# Shaping a nanobody against a FlgN family protein

Our target is a FlgN family protein from Peptostreptococcaceae incertae sedis.

Target sequence: MDKHITTLMDISEKKHILLLEIYELTKLQESYIKNEDDNSLLDIIQKKQTRIDEINDLDKQFYDLYSKLKKELGVDSLEDIKGDYPKLKKLKNIVSDIMFVLEKISILEKENEKKLKIEMDKIKTQMKSINTTIKANKGYNTKYNYVQGIFVDNKK

Starting nanobody, numbered sequentially rather than by an antibody scheme: QVQLVESGGGLVQAGGTLKLSCAASGSISSFILMAWYRQAPGKQRELVASILSGGSTLYADSVKGRFTISKDNAENTLYLRMNSLKPEDTAVYYCKALRIRNYRFNDYWGQGTQVTVSS

Modelled complex:
Amino acid sequence: MDKHITTLMDISEKKHILLLEIYELTKLQESYIKNEDDNSLLDIIQKKQTRIDEINDLDKQFYDLYSKLKKELGVDSLEDIKGDYPKLKKLKNIVSDIMFVLEKISILEKENEKKLKIEMDKIKTQMKSINTTIKANKGYNTKYNYVQGIFVDNKK
Amino acid sequence: QVQLVESGGGLVQAGGTLKLSCAASGSISSFILMAWYRQAPGKQRELVASILSGGSTLYADSVKGRFTISKDNAENTLYLRMNSLKPEDTAVYYCKALRIRNYRFNDYWGQGTQVTVSS
């Protein structure tokens, strides 16, 4: 039990650090949206995805070990374990911190989506004005498809 | 894209038991967090319980020891077992899920299910 709980704590601390890094990257993303710095936005998206992939692997490790520990202890949740266990208390605090950071990231992501939609609508209006003055449609379609591809899959 | 549908609410006497279900239209193993919230008339929506993808849980102090959050990845369903219900538990209960996909954090909410606890 003690060895398994220490491993669950280590996994959770790594996840928390990765989420804090994602939070900082999400704050930088806000700045790059406003400045229309497309190359920096693509770089941030890749860095966030790398950290998300690491979190997914950590979550799988946690799930497997947590499930094993519950079975060995005969409980449905570690909340069912009675007594004063300082490592369990520490693990619960890390989990609470993780949940807090997730909420902060979710809020900031929603704000970034609104800001980017405003900038995309501005670009669409400018491209329509250019096309009205008899300009090549290739430029319009290429940039529009690029930006659409980045954000069209965000709901999957 | 993801739909969450709550069920299992209703009228119950104080001290009674209810089990809420939240069925997802997609795989819940992809959600980093799922949670139950509730909102009583004239009050702010408040967290009741949450569960991380790894199985770790967190409960509001007002429901600890009485409520149990759980999920079934095979059935794509989140549950809330509510024991020893009190009139103060009367509220609309909402399912929430948070997904990370394509570098994005997206949250989804159900429409809610009414729980009424009579004295």

However plausible they look, all the structures and binding effects here are computed, not measured.

## 1. G54M and G55A

We begin in the nanobody's CDR2 loop with G54M and G55A. G54 grazes the target's D59, F62, Y63 and Y66, while G55 just reaches Y66.

This candidate is predicted to bind far worse, so the starting design remains the running best. No reliable pose emerges. Perhaps methionine crowds the target helix, or the loop needs glycine's backbone freedom.

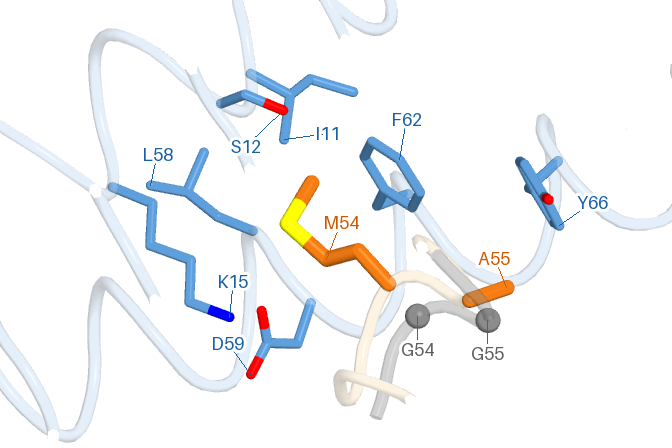
G54M and G55A overlaid on the earlier pose near target D59, F62 and Y66, with old side chains gray, new ones orange and target residues blue. Each close-up shows one of several predicted models, with close polar atoms joined by dashes; the text goes by what most predictions agree on, which may be fewer bonds.

## 2. N106R

Now we move to CDR3 for N106R. The asparagine has no lasting contact with the target.

Predicted binding is better, and N106R enters the running best. The arginine brushes the target's E113 and D153, so a positive charge may suit these acidic surroundings. Elsewhere, binder T57 gains a hydrogen bond to target S77.

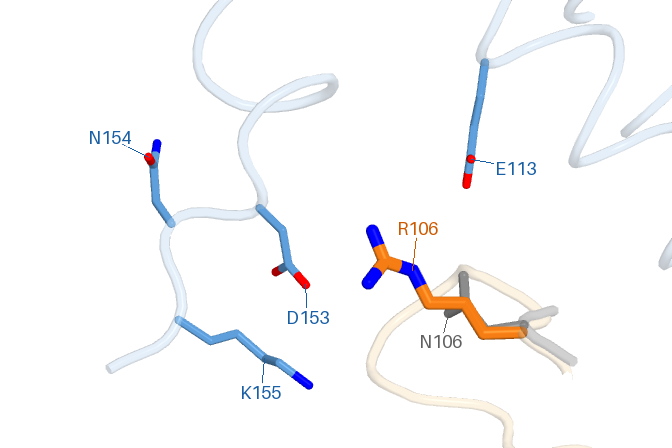
N106R beside target E113 and D153.

## 3. G55L and T57Q

Back in CDR2, G55L replaces the glycine that grazes target Y66, and T57Q replaces the threonine bonded to target S77.

The pair is predicted to bind far worse, and we keep neither. The nanobody cannot be placed with confidence. Both setbacks so far remove G55, which casts suspicion there, though each involves another substitution.

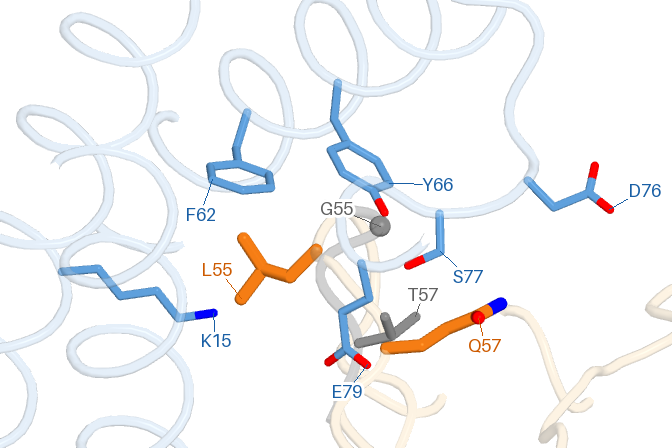
G55L and T57Q near target Y66, S77 and E79.

## 4. S53N and N102G

This candidate combines S53N in CDR2 with N102G in CDR3. The serine hydrogen-bonds to target D59, and the outgoing asparagine lightly touches target Q49.

It is predicted to bind better and becomes the running best. N53 keeps the hydrogen bond and also rests against D59, while G102 skims target Q49 and I52. Binder Y103 gains contact with target K48, and binder I32 leaves target K15. Asparagine's extra reach may help, as may glycine's flexibility, but we cannot separate them.

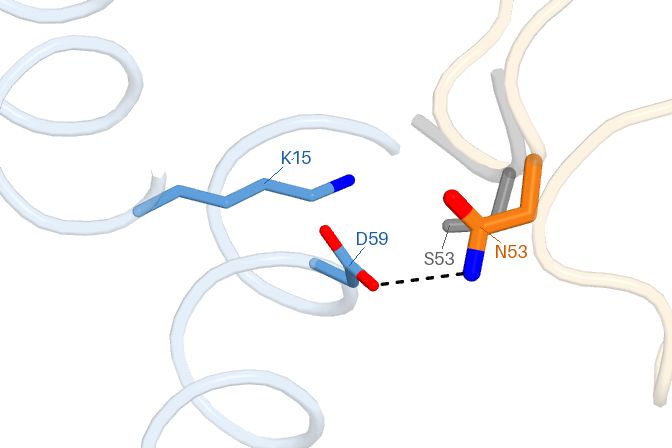
S53N with target K15 and D59.

## 5. N53L and I100K

Next, N53L alters the partner of target D59, and I100K alters a CDR3 residue lying against target I52.

The prediction is far worse binding, so the running best stands. There is no dependable pose, but chemistry suggests two explanations: leucine's side chain cannot hydrogen-bond to aspartate, and lysine brings a charge to a hydrophobic contact.

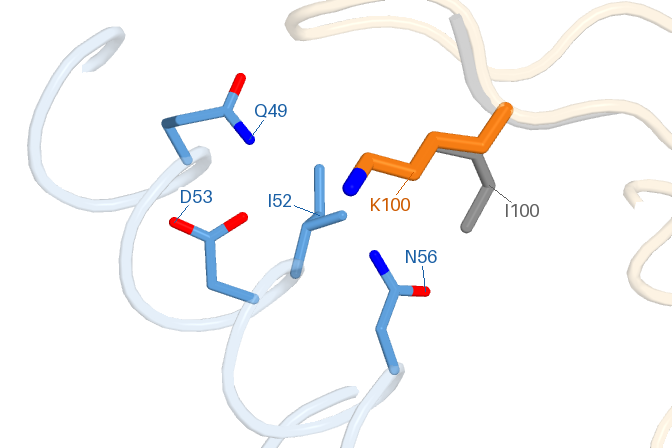
I100K overlaid on the earlier pose near target Q49, I52 and D53.

## 6. L52Y and S56M

Consider L52Y and S56M, both in CDR2. The leucine lies against target I98 and M99, the serine against target F62 and V95.

This candidate is predicted to bind about as well as the running best, which stays in place. Y52 hydrogen-bonds to target K15 and meets F62 and V95, while M56 reaches target Y66, L91, K92 and V95. However, the leucine's old contacts vanish, binder L33 leaves target L102, and binder Y103 leaves target K48. Gains and losses plausibly cancel.

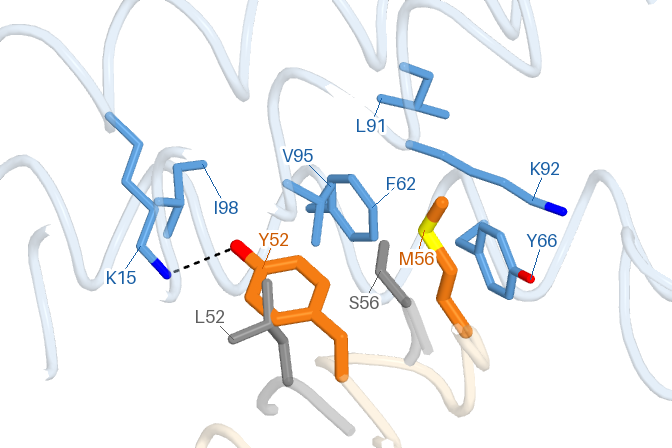
L52Y and S56M among target K15, F62, Y66, L91 and V95.

## 7. L52T and D107E

L52T shrinks that same leucine, against target I98 and M99. With it comes D107E, lengthening the CDR3 acid that forms a salt bridge with target K110.

Binding is predicted to be far worse, and both are set aside. No trustworthy pose is found. Since glutamate preserves the charge, the likelier cause is a small, polar threonine facing a hydrophobic surface.

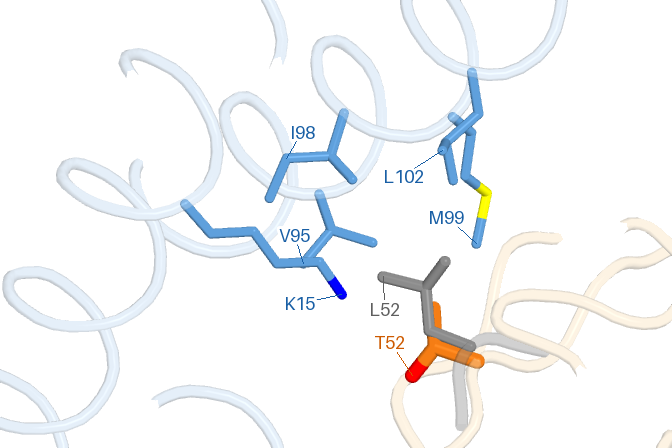
L52T overlaid on the earlier pose near target V95, I98 and M99.

## 8. L33F and Y103F

Here we have L33F in CDR1 and Y103F in CDR3. L33 sits against the target's M99 and L102, and Y103 against its I45 and K48.

Together they are predicted to bind far worse, leaving the running best unchanged. F33 keeps M99 but loses L102. F103 keeps I45, and its backbone hydrogen-bonds to K48. The missing tyrosine hydroxyl may matter, but these modest shifts do not explain so large a drop.

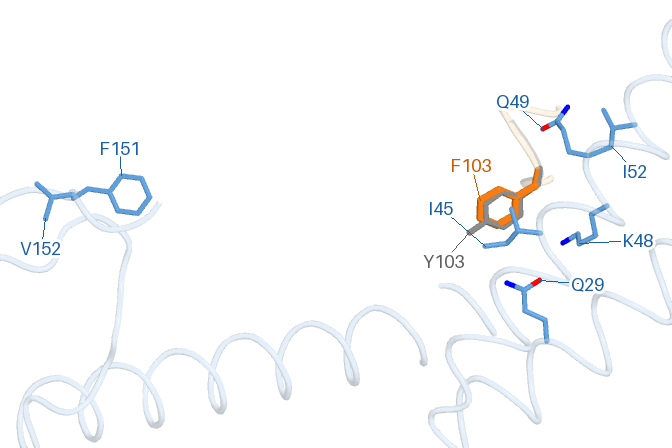
Y103F near target I45, K48 and F151.

## 9. S56M and D107E

Two familiar substitutions now come together, S56M and D107E. The serine touches target F62 and V95, and the aspartate pairs with target K110.

This combination is predicted to bind better, and both join the running best. M56 nestles among target F62, Y66, L91, K92 and V95. E107 keeps the salt bridge and hydrogen-bonds to target S106, although it approaches the like-charged target E103. Binder L33 loses target L102. Methionine filling a largely hydrophobic patch is an appealing explanation, but glutamate may contribute too.

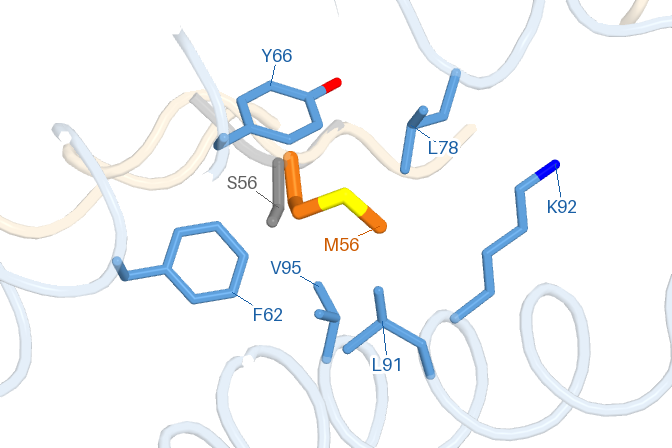
S56M among target F62, Y66, L91, K92 and V95.

## 10. L33T, G55L, L58R and F105W

This candidate spans all three loops with L33T, G55L, L58R and F105W. On the target, L33 contacts M99, G55 grazes Y66, and L58 contacts S96 and M99. F105 sits among target L19, I22, L102, I105 and E109.

It is predicted to bind far worse, and nothing carries forward. Lacking a credible pose, we can only speculate. G55 is lost again, two leucines give way to polar or charged residues, and tryptophan may be too large for phenylalanine's pocket.

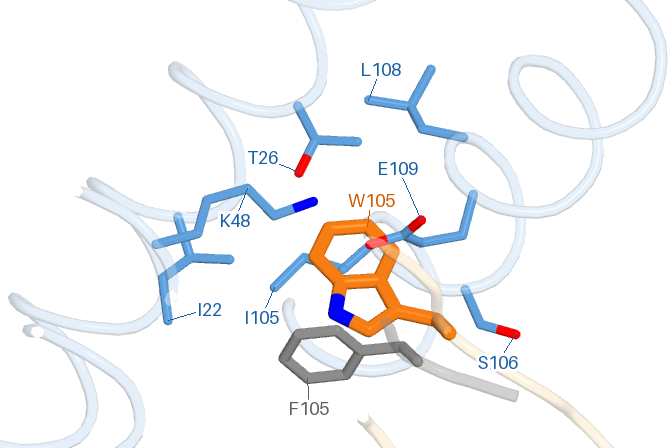
F105W overlaid on the earlier pose near target I22, I105 and E109.

## 11. L33F

Now we see L33F alone, replacing a leucine that rests on target M99.

Predicted binding is worse, so the running best keeps its leucine. The ring reaches target M99, L102 and E103, and binder Y37, L47 and L58 gain contacts too. But binder L52 loses target I98 and M99. The ring may displace its neighbor, a reminder that added contacts need not improve a fit.

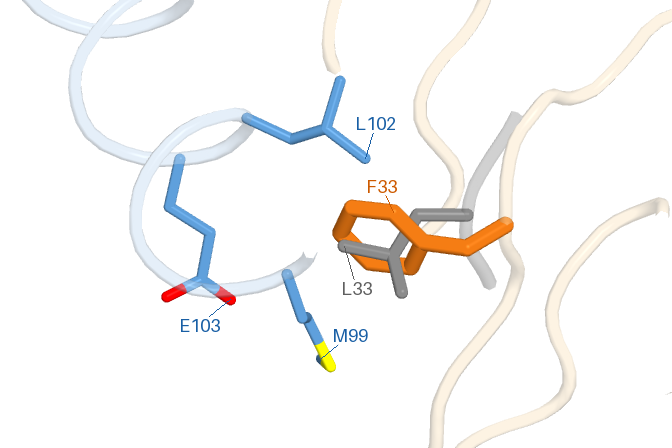
L33F against target M99, L102 and E103.

## 12. N53S and G102F

N53S restores serine where asparagine both bonds to and leans on target D59. G102F adds a ring where glycine skims target Q49 and I52.

The candidate is predicted to bind worse and is dropped. S53 retains only the hydrogen bond, F102 contacts target D153, and binder Y103 trades its contact with target K48 for hydrogen bonds to Q49 and I150. A looser fit at D59 or a stiffer CDR3 could be responsible.

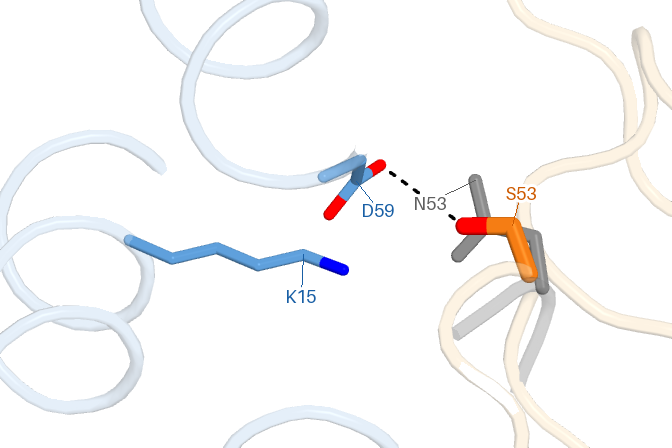
N53S with target K15 and D59.

## 13. I32L, L33F, L52Y and G54A

Take I32L and L33F in CDR1, with L52Y and G54A in CDR2. I32 contacts target L102, L33 contacts target M99, and L52 covers target V95, I98 and M99. G54 grazes target F62, Y63 and Y66.

This set is predicted to bind better and becomes the running best. L32 keeps L102, and F33 spans M99 and L102. Y52 hydrogen-bonds to target K15 while covering F62, V95 and M99. A54 settles against Y63 and Y66, its backbone bonding to target K70. Binder N53 shifts to bond with the backbone of target D59 and lean on F62 and Y63.

Recall that L33F hurts the prediction alone, and L52Y with S56M leaves it level. The rings may fit better together, though no single substitution can claim the gain.

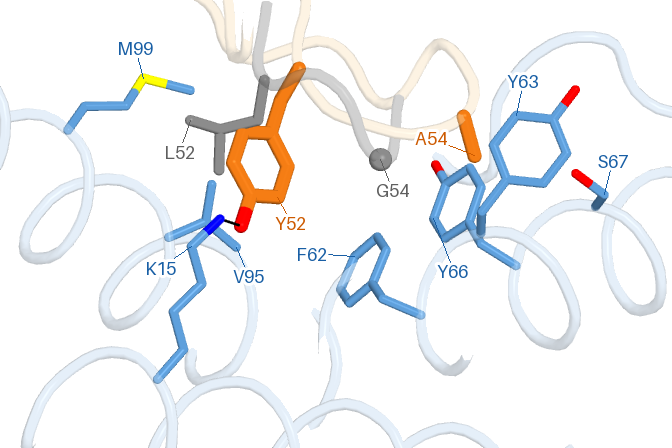
L52Y and G54A among target K15, F62, Y63, Y66 and M99.

## 14. Y103R and F105Y

In CDR3, Y103R replaces a ring that touches target I45 and hydrogen-bonds to the backbone of I150 and F151. F105Y adds a hydroxyl to a ring surrounded by target L19, I22, I52, L102, I105, S106 and E109.

Far worse binding is predicted, and the running best holds. No convincing pose results. Burying a hydroxyl in that mostly nonpolar pocket could be costly, and arginine may be repelled by target K48.

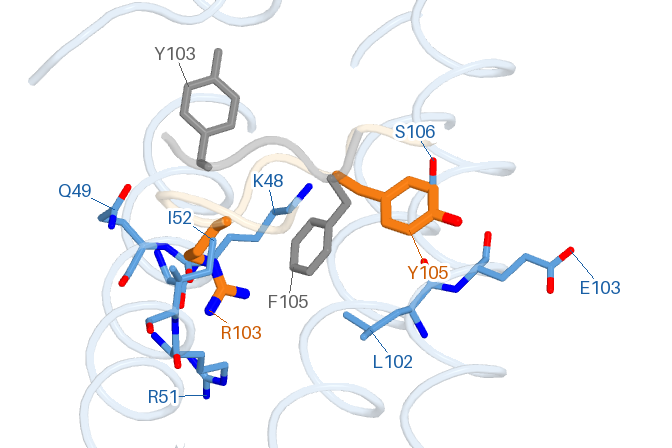
Y103R and F105Y overlaid on the earlier pose near target K48, I52, L102 and S106.

## 15. T57E

T57E puts an acid in CDR2, where threonine hydrogen-bonds to target S77.

Predicted binding is essentially unchanged, so threonine stays. E57 preserves that bond and lies against target E79, while binder N53 gains a bond to the backbone of target Y63. Bringing two acids together may offset the extra contact.

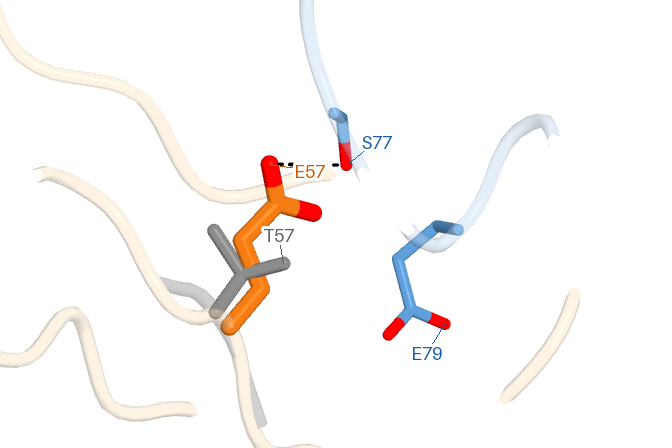
T57E beside target S77 and E79.

## What this target wants from a binder

The overall best is candidate 13, predicted to bind far better than the start. It carries I32L, L33F, L52Y, S53N, G54A, S56M, N102G, N106R and D107E.

Final sequence: QVQLVESGGGLVQAGGTLKLSCAASGSISSFLFMAWYRQAPGKQRELVASIYNAGMTLYADSVKGRFTISKDNAENTLYLRMNSLKPEDTAVYYCKALRIRGYRFREYWGQGTQVTVSS

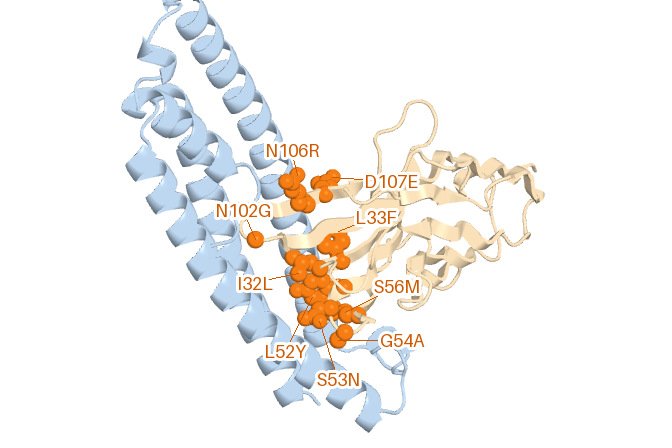
The whole final complex, with the target pale blue, the binder pale orange and side chains that differ from the start as orange spheres.

The predictions favor hydrophobic coverage of two regions. Binder L32, F33, Y52, M56 and L58 cover the helical surface around target F62, Y66, V95, M99 and L102, with F33 favored only alongside neighboring substitutions. Binder F105 fills the pocket lined by target L19, I22 and I105, while I100 and Y103 cover target I52 and I45.

Around these, the predictions favor matched polar groups. Binder Y52, N53 and T57 hydrogen-bond to target K15, D59 and S77, respectively. Binder K64, K96, R101 and R104 pair with target E79, E103, D153 and E113, and arginine is favored at binder position 106. Small residues suit binder positions 54 and 102.

As for what to avoid in the binder, the predictions argue against replacing G55, putting threonine at 52 or lysine at 100, and altering Y103 or F105. Each of those warnings comes from combined substitutions, so the individual blame remains an inference.